# Variants of a two-helix minibinder against the chaperone NapD

The target was the bacterial chaperone NapD, a small protein that assists maturation of the periplasmic nitrate reductase. The binder covered one face of its β-sheet, together with a few residues from the adjoining loops. This surface is mixed: exposed aromatic and aliphatic side chains lie among acidic and basic ones. The binder was a minibinder of 72 residues that laid two helices across it.

Structures and binding effects alike were computed here; none was measured in a laboratory.

Target sequence: MNISSIVVKTRPEHLDAVKASLAGVDLCDLHFSDELGRIVVTVEGTDDADETAKLKIIQALPHVIGADFSYTYSGDEQE

Starting design: SEEEFEIIREFIREQFDKYGPALQQFSAQLAAAAEDDEEAEEIVNEILDQMLEQMLAQIGRAVQLIKELLSQ

The predicted pose of the binder on its target:
């Protein structure tokens, strides 16, 4: 299992709408946002493909200008 | 382990609760100062992007340390 942070960017006027949409994404926790449209979430996934699928879901949300992984925080190792 | 994963998850939340509000308030102050000035807004966004990256990096280092302690 991995936990990764994703930096999500949107226009300030759409911030609340994007935050509401992110709350609906499974295994996605919102940790930070500012008035200029920066949002940080974490996503949990079983592997890289699972996390990438969640990134693509977030990238496709209405009003999301961009979303990219920042850091991976791993609690488990696959060994 | 599942227990270690829950500890990491809780630790991450605590780090954001600790450091996030100060950055959020600073962002609001800089945004207000740069209102209606496109050049200043670009500078403010660059500064805030760098500060966010630094905060995320510090949280990541702290998580790595916790992982190492839990594996002993």
């Amino acid at each position: 299992m991995n936990i990764s942070s994703i930096v999500v960017k949107t226009r300030p006027e759409h911030l609340d709408a994007v935050k509401a949409s992110l709350a609906g994404v499974d295994l996605c926790d919102l940790h930070f946002s500012d008035e200029l449209g920066r949002i940080v979430v974490t996503v949990e996934g079983t592997d890289d493909a699972d996390e990438t699928a969640k990134l693509k879901i977030i990238q496709a949300l209405p009003h999301v200008i961009g979303a990219d992984f920042s850091y991976t925080y791993s609690g488990d190792e696959q060994e | 382990s599942e227990e270690e994963f829950e500890i990491i998850r809780e630790f991450i939340r605590e780090q954001f609760d600790k450091y996030g509000p100060a950055l959020q308030q600073f962002s609001a102050q800089l945004a207000a100062a740069a209102e209606d000035d496109e050049e200043a807004e670009e500078i403010v966004n660059e500064i805030l992007d760098q500060m966010l990256e630094q905060m995320l990096a510090q949280i990541g280092r702290a998580v790595q340390l916790i992982k190492e302690l839990l594996s002993q």

In the starting model, helix 1 of the binder ran from Phe5, near the target's Met1, Asn2, Ile3 and Glu44, past the target's His31 and Phe32 to Ala31, beside the target's Leu36. Helix 2 placed Leu52 and Leu56 over the target's Val40, while Asp49 formed salt bridges with the target's Lys9 and Arg38. Each variant below was built on the best design so far, and its mutations were carried forward only if it was predicted to bind better.

## F16L/Q24E/D49E

As a variant of the starting design, F16L/Q24E/D49E was predicted to be a weaker binder of the target. In helix 1, Leu16 still covered the target's His31 and Val40 and also reached Phe32, but Glu24 lost the hydrogen bond that Gln24 had made to the backbone of the target's Ser33. In helix 2, Asp49 had bridged the target's Lys9 and Arg38; Glu49 only touched Arg38. The lost charge pairing may have contributed, though the three mutations were not separated.

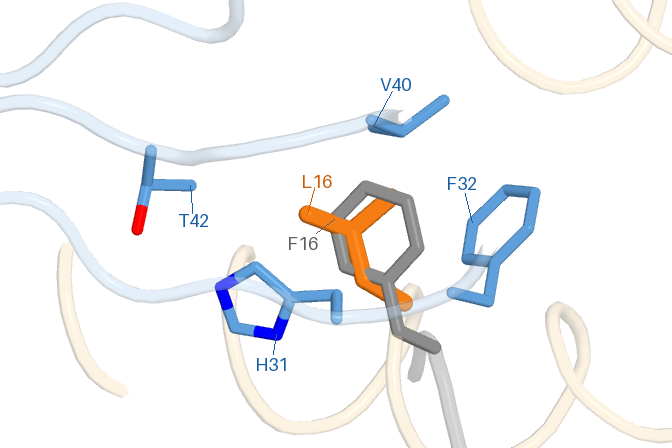
The mutation F16L, with the old side chain in gray, the new one in orange and the target's His31, Phe32, Val40 and Thr42 in blue. Each close-up shows one of several predicted models, with close polar atoms joined by dashes; the text counts only contacts that most of the models share.

## F5Y/R13H/L23Q

Predicted affinity for the F5Y/R13H/L23Q variant went down. All three positions lie in helix 1. Tyr5 kept the contacts of Phe5 with the target's Met1, Asn2 and Ile3, and added hydrogen bonds to Glu44 and to the backbone of Asn2. His13 lost the bond of Arg13 to the backbone of the target's Leu30, but still touched His31. Gln23 stayed against the target's Phe32, where a polar side chain is probably a poorer match than leucine.

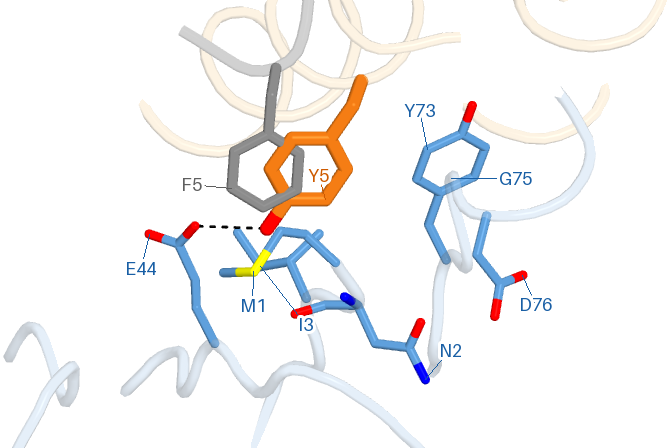
The mutation F5Y beside the target's Met1, Asn2, Ile3, Glu44, Tyr73, Gly75 and Asp76.

## F5M/L23W

The binder bearing F5M/L23W was predicted to stick to the target worse than the best design so far, still the starting one. Met5 kept the target's Met1 and Ile3 and gained Tyr73, but gave up the contacts of Phe5 with Asn2, Glu44 and Gly75. Farther along helix 1, Trp23 remained on the target's Phe32 and formed a hydrogen bond with Asp34, while the binder's Ser27 lost its own bond to that aspartate. Loss of the aromatic ring at position 5 may have been part of the cost.

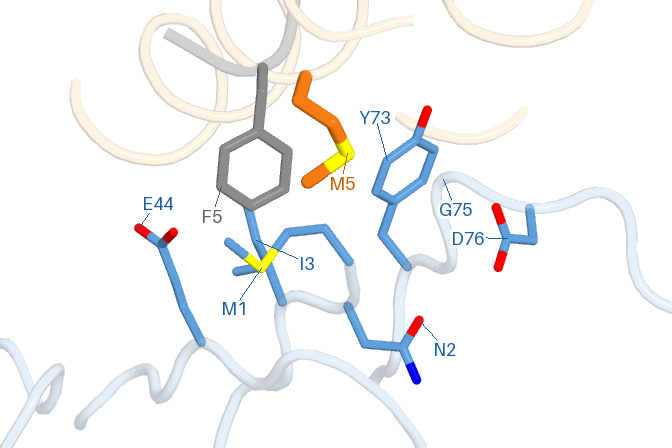
The mutation F5M beside the target's Met1, Asn2, Ile3, Glu44, Tyr73, Gly75 and Asp76.

## I12H/L48E

As a variant of the best design so far, I12H/L48E was predicted to be a far weaker binder of the target. In helix 1, Ile12 had rested on the target's Ile3 and Tyr73; His12 turned instead to Thr42 and Tyr71, with a hydrogen bond to the latter. In helix 2, Leu48 had covered the target's Arg38, whereas Glu48 came close to Asp34. Repulsion between these two negative charges is a likely contributor, but the pair does not show which mutation did more harm.

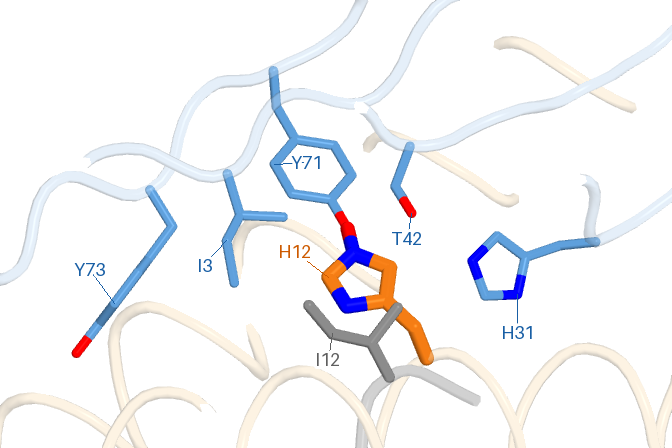
The mutation I12H beside the target's Ile3, His31, Thr42, Tyr71 and Tyr73.

## A31S/L52R

Predicted affinity for the A31S/L52R variant went down by a large margin. At the end of helix 1, Ala31 had touched the target's Leu36; Ser31 touched Glu35 instead. In the middle of helix 2, Leu52 had sat among the target's Val7, Phe32, Arg38 and Val40. Arg52 lost Val7 and gained a salt bridge with Asp34, but it also brought a positive charge near Arg38. Placing a charge in this largely nonpolar pocket probably cost more than the new salt bridge returned.

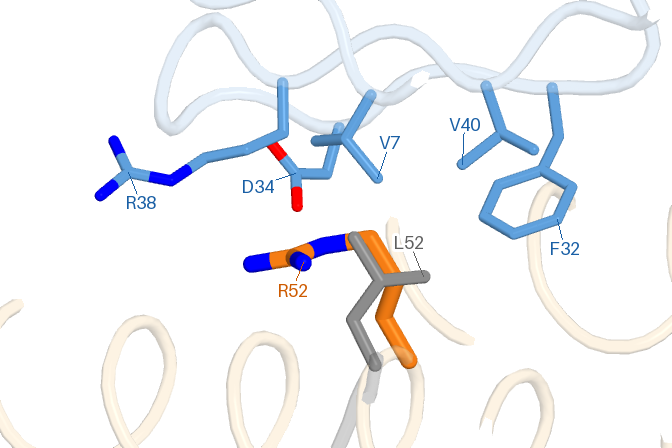
The mutation L52R beside the target's Val7, Phe32, Asp34, Arg38 and Val40.

## L23F/V63I/K67A

The binder bearing L23F/V63I/K67A was predicted to stick to the target about as well as the best design so far, and was not carried forward. In helix 1, Phe23 kept the target's Phe32 and extended to Asp34 and Arg38. In helix 2, Ile63 touched the target's Tyr71 as well as Tyr73, which Val63 had already met. Ala67 lost the hydrogen bond of Lys67 to the backbone of the target's Ser74. The larger nonpolar side chains may have offset that loss.

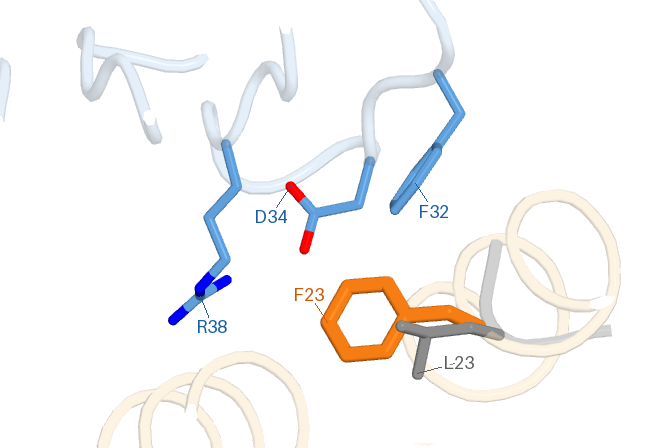
The mutation L23F beside the target's Phe32, Asp34 and Arg38.

## F5L/R13K/L48E

As a variant of the best design so far, F5L/R13K/L48E was predicted to be a weaker binder of the target. In helix 1, Leu5 held only the target's Met1 and Ile3, losing the contacts of Phe5 with Asn2, Glu44 and Gly75. Lys13 made only slight contact with the target's His31 and lacked the earlier bond to the backbone of Leu30. In helix 2, Glu48 still touched the target's Arg38 and also met Leu36, but it lay near Asp34, where like charges would be expected to repel.

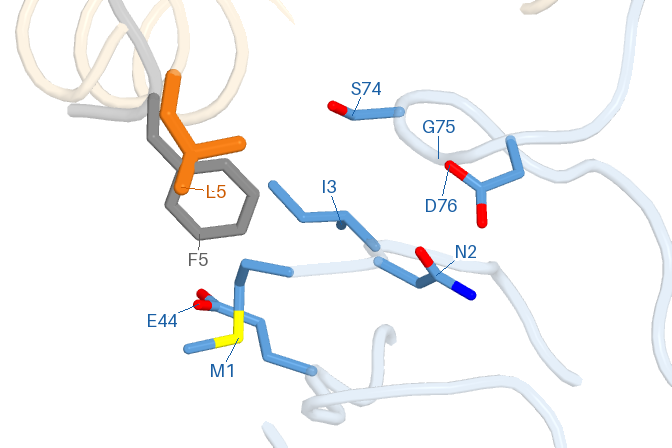
The mutation F5L beside the target's Met1, Asn2, Ile3, Glu44, Ser74, Gly75 and Asp76.

## G20V/L56R/K67R

Predicted affinity for the G20V/L56R/K67R variant went down by a large margin. In helix 1, Val20 rested on the target's His31 and Phe32, where Gly20 had scarcely met Phe32. In helix 2, Arg56 kept the target's Tyr71 and formed a hydrogen bond to the backbone of Ser70, but lost Val40. Arg67 exchanged the contacts of Lys67 with the target's Ser74 for one with Tyr73. Replacing nonpolar Leu56 with a charged side chain beside Val40 may explain part of the loss.

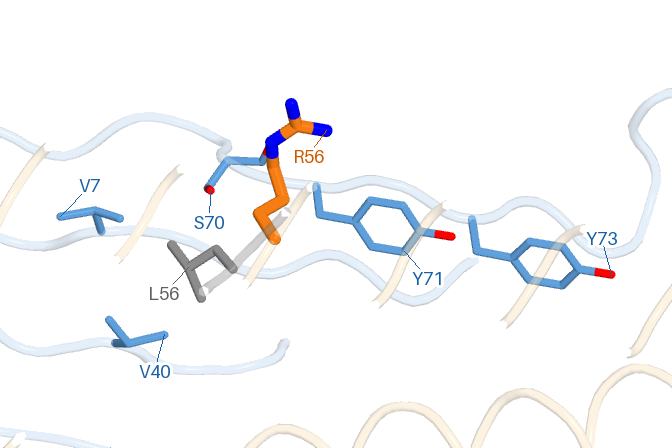
The mutation L56R beside the target's Val7, Val40, Ser70, Tyr71 and Tyr73.

## F5H/R13V

The binder bearing F5H/R13V was predicted to stick to the target about as well as the best design so far, which remained the starting design. Both positions are in helix 1. His5 kept the target's Met1 and Ile3 and formed a hydrogen bond with Glu44, but lost Asn2 and Gly75. Val13 had only a slight contact with the target's His31, without the bond of Arg13 to the backbone of Leu30. The contacts do not explain why these losses carried no clear penalty.

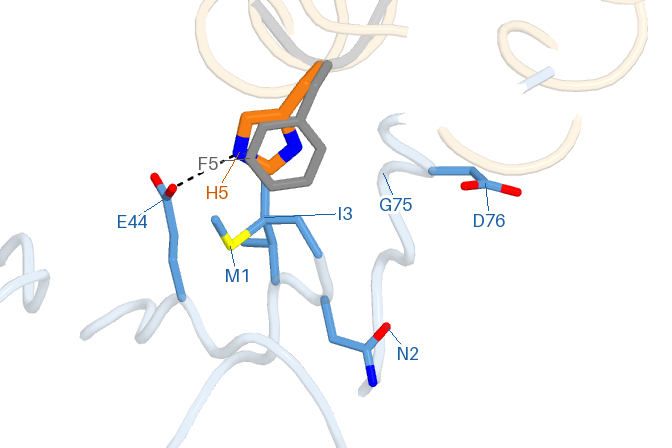
The mutation F5H beside the target's Met1, Asn2, Ile3, Glu44, Gly75 and Asp76.

## F16V/V44P

As a variant of the best design so far, F16V/V44P was predicted to be a far weaker binder of the target. Phe16, in helix 1, had covered the target's His31 and Val40; Val44, near the start of helix 2, had made slight contact with Leu36. The model did not place either new side chain reliably, so new contacts cannot be described. Valine is much smaller than phenylalanine, which may have mattered at position 16, but the share due to proline is unknown.

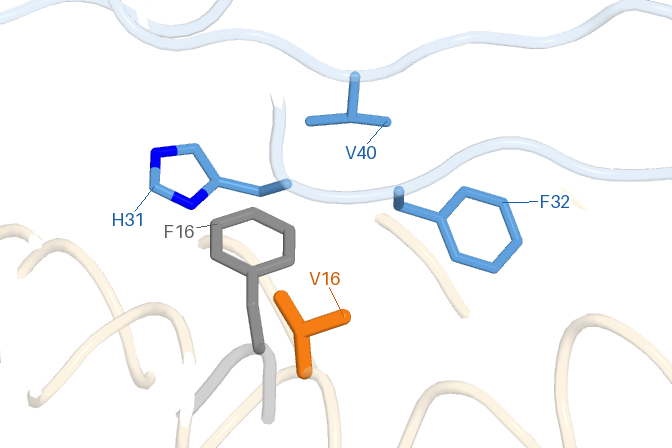
The mutation F16V beside the target's His31, Phe32 and Val40.

## E2R/G20L/G60A

Predicted affinity for the E2R/G20L/G60A variant went up, and all three mutations were carried forward. In helix 1, Leu20 rested on the target's His31 and Phe32, where Gly20 had given only a slight touch to Phe32. In helix 2, Ala60 met the target's Tyr71 in place of the faint contact of Gly60 with Tyr73. Position 2 had no steady target contact before or after. The added nonpolar surface probably helped, although the binder's Arg13 lost its contacts with the target's Leu30 and His31.

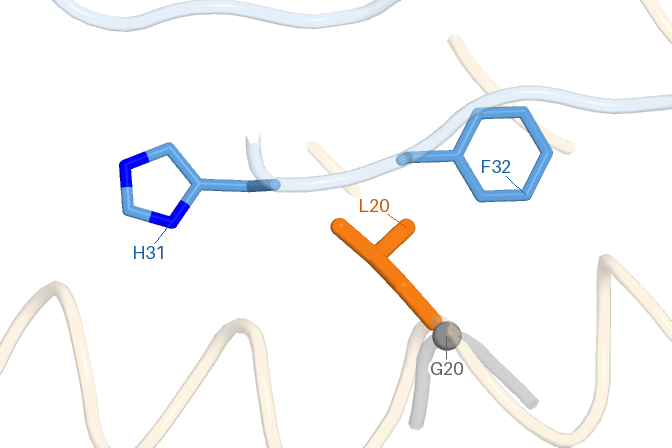
The mutation G20L beside the target's His31 and Phe32.

## F5Y/R13K

The binder bearing F5Y/R13K was predicted to stick to the target far worse than the best design so far, now the one with E2R/G20L/G60A. In helix 1, Tyr5 kept the target's Met1, Asn2 and Ile3, added Tyr73, and formed hydrogen bonds to Glu44 and to the backbone of Asn2. Arg13 had lacked steady contact; Lys13 formed salt bridges with the target's Asp29 and Glu44. These apparent gains do not explain the result.

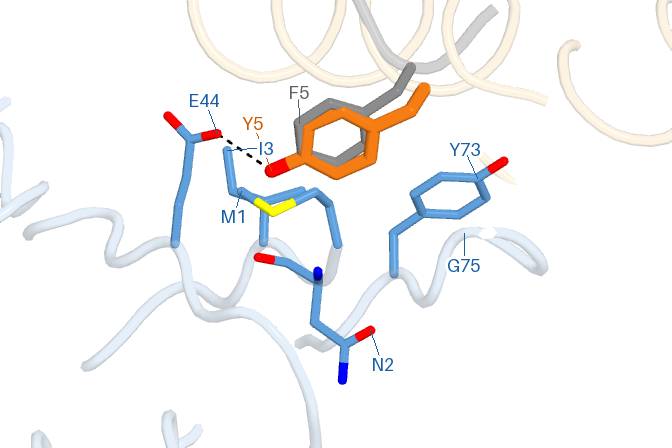
The mutation F5Y beside the target's Met1, Asn2, Ile3, Glu44, Tyr73 and Gly75.

## F16L/S27A

As a variant of the best design so far, F16L/S27A was predicted to be a weaker binder of the target. Both positions lie in helix 1. Leu16 kept the target's His31 but lost the contacts of Phe16 with Val40 and Thr42. Ala27 still touched the target's Asp34, without the hydrogen bond that Ser27 had made. The smaller side chain and the missing polar group may each have contributed.

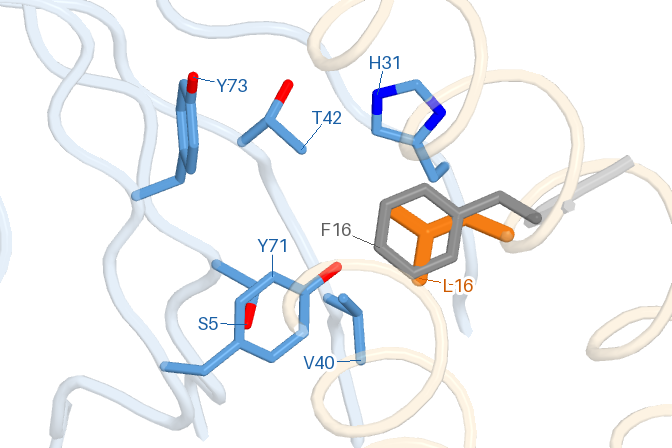
The mutation F16L beside the target's Ser5, His31, Val40, Thr42, Tyr71 and Tyr73.

## Y19G/L65R/K67R

Predicted affinity for the Y19G/L65R/K67R variant went down. Position 19 in helix 1 and position 65 in helix 2 had no steady target contact with either the old or the new residue. Near the end of helix 2, Arg67 kept the contact of Lys67 with the target's Ser74 and added a hydrogen bond to its backbone. The contacts therefore offer no explanation for the loss.

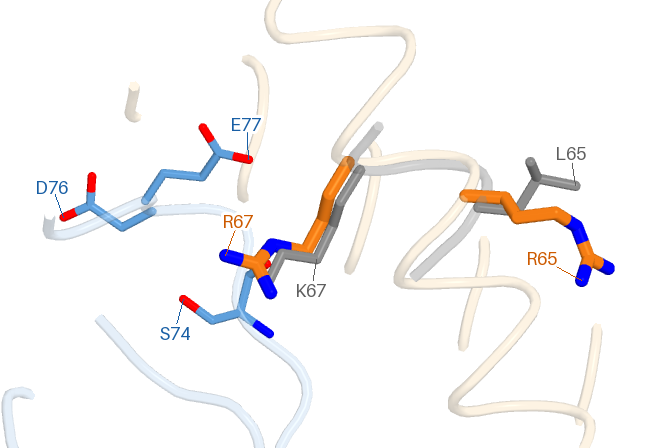
The mutations K67R and L65R beside the target's Ser74, Asp76 and Glu77.

## I12M/Q64E

The binder bearing I12M/Q64E was predicted to stick to the target better than the best design so far, and both mutations were carried forward. In helix 1, Met12 kept the target's Ile3 but lost the contact of Ile12 with Tyr73; the binder's Glu4, Phe5 and Ile8 now reached that tyrosine. In helix 2, Gln64 had lacked steady contact, whereas Glu64 formed a hydrogen bond with the target's Tyr71. This new polar contact may have helped, but the two mutations were not tested apart.

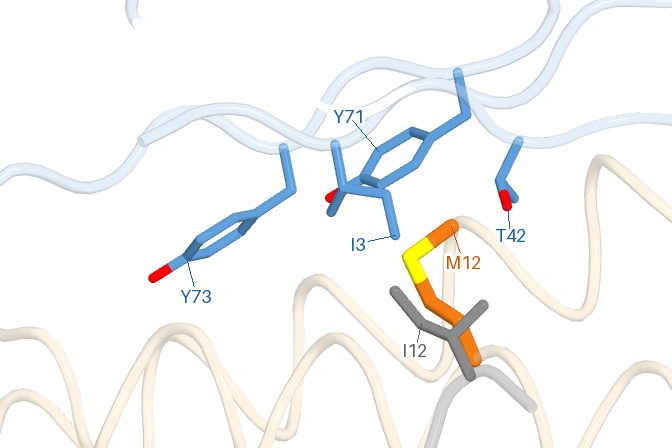
The mutation I12M beside the target's Ile3, Thr42, Tyr71 and Tyr73.

## F16L/Q24E/K67R

As a variant of the best design so far, now also carrying I12M/Q64E, F16L/Q24E/K67R was predicted to be an about equally effective binder of the target; it was not carried forward. In helix 1, Leu16 kept the target's His31 but lost Thr42, while Glu24 retained Phe32 and the hydrogen bond to the backbone of Ser33. In helix 2, Arg67 kept the contact of Lys67 with the target's Tyr73. The preserved contacts may account for the small net effect.

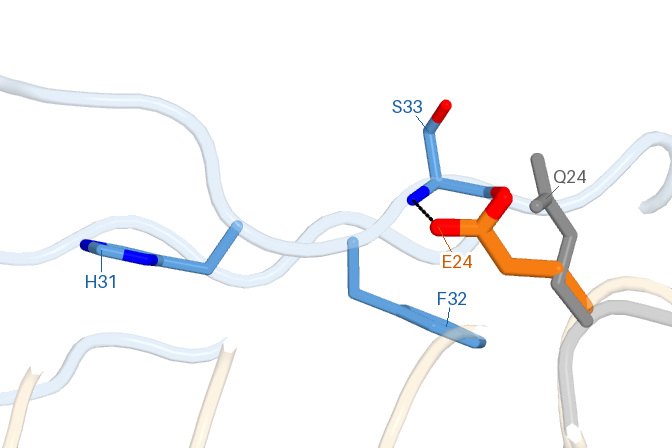
The mutation Q24E beside the target's His31, Phe32 and Ser33.

## F5Y/A31I

Predicted affinity for the F5Y/A31I variant went down by a large margin. In helix 1, Tyr5 kept the contacts of Phe5 with the target's Met1, Asn2, Ile3 and Tyr73, and made hydrogen bonds to Glu44 and to the backbone of Asn2. Ile31 kept the target's Leu36 and added Glu35. Elsewhere, the binder's Glu4 lost its hydrogen bond to the target's Tyr73, and the backbone of Asn45 lost one to Arg38. Those losses may have contributed, but the contacts at the mutated positions do not explain the result.

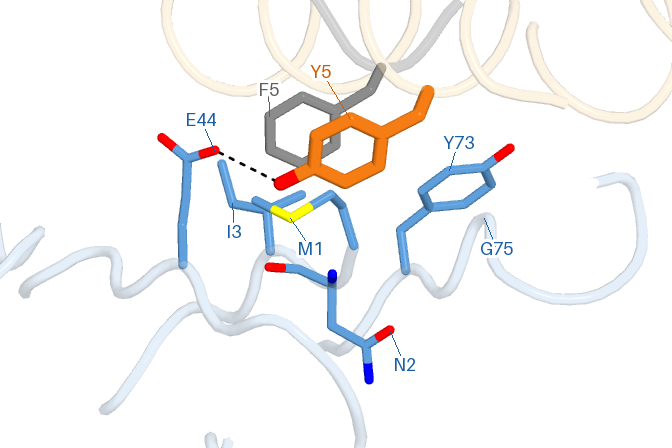
The mutation F5Y beside the target's Met1, Asn2, Ile3, Glu44, Tyr73 and Gly75.

## Q24E/E35R

The binder bearing Q24E/E35R was predicted to stick to the target about as well as the best design so far, and was not carried forward. In helix 1, Glu24 kept the contact of Gln24 with the target's Phe32 and its hydrogen bond to the backbone of Ser33. Position 35, in the loop between the helices, had no steady target contact before or after. Glutamate and glutamine are similar in size, which fits the unchanged contacts.

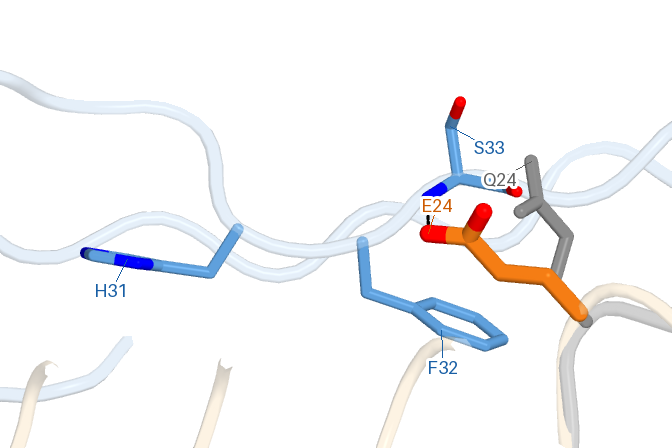
The mutation Q24E beside the target's His31, Phe32 and Ser33.

## R13K/L48I

As a variant of the best design so far, R13K/L48I was predicted to be a weaker binder of the target. In helix 1, Lys13 kept the salt bridge of Arg13 with the target's Asp29, added one with Glu44 and touched His31. In helix 2, Ile48 stayed on the target's Arg38, as Leu48 had. Elsewhere, the binder's Glu4 lost its hydrogen bond to the target's Tyr73, and Leu52 lost contact with Arg38. These distant losses may have outweighed the local gains.

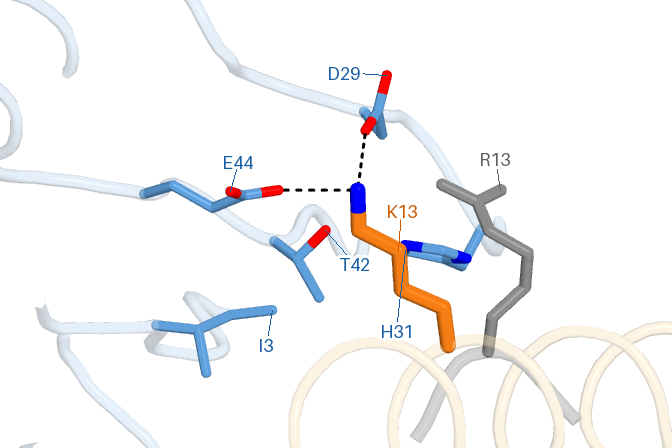
The mutation R13K beside the target's Ile3, Asp29, His31, Thr42 and Glu44.

## The best design

The best design overall was the variant carrying E2R/G20L/G60A and I12M/Q64E, predicted to bind far better than the starting design.

Final design: SREEFEIIREFMREQFDKYLPALQQFSAQLAAAAEDDEEAEEIVNEILDQMLEQMLAQIARAVELIKELLSQ

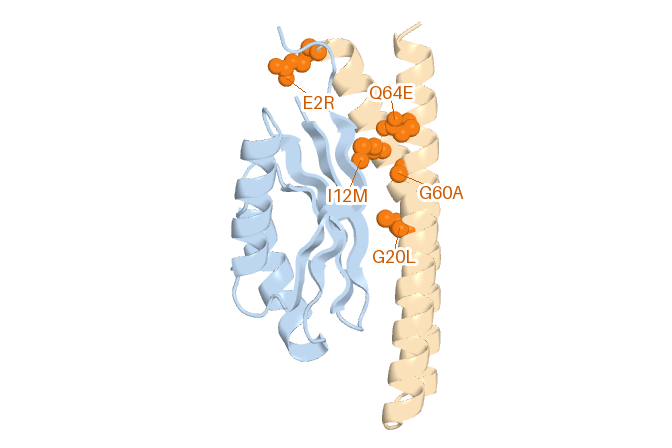
The whole final complex, with the target in pale blue, the binder in pale orange and the side chains that differ from the start shown as orange spheres.

## What this surface wants from a binder

The predictions favor a nonpolar core flanked by selected polar contacts. In helix 2, Leu52 and Leu56 cover the target's Val40, and both variants that placed arginine at one of these positions fared far worse, though other mutations accompanied each. Leucine at position 48 suits the target's Arg38; glutamate there approached Asp34 and appeared only in weaker variants. In helix 1, leucine at position 20 is favored against His31 and Phe32, as part of a successful group.

Phenylalanine is the safest choice at position 5. Leucine, methionine and tyrosine appeared only in weaker variants, the last despite added hydrogen bonds, while histidine was tolerated in one pair. Phenylalanine is also prudent at position 16, although leucine was tolerated in one combination.

Among the polar positions, Asp49 pairs with the target's Lys9 and Arg38, Ser27 bonds with Asp34, and Glu64 bonds with Tyr71. Position 24 accepts glutamine or glutamate when the bond to the backbone of Ser33 is kept. At position 13, extra salt bridges from lysine did not bring a predicted gain. The predictions thus advise against burying charge in the nonpolar core, placing like charges together, or judging a mutation by its new contacts alone.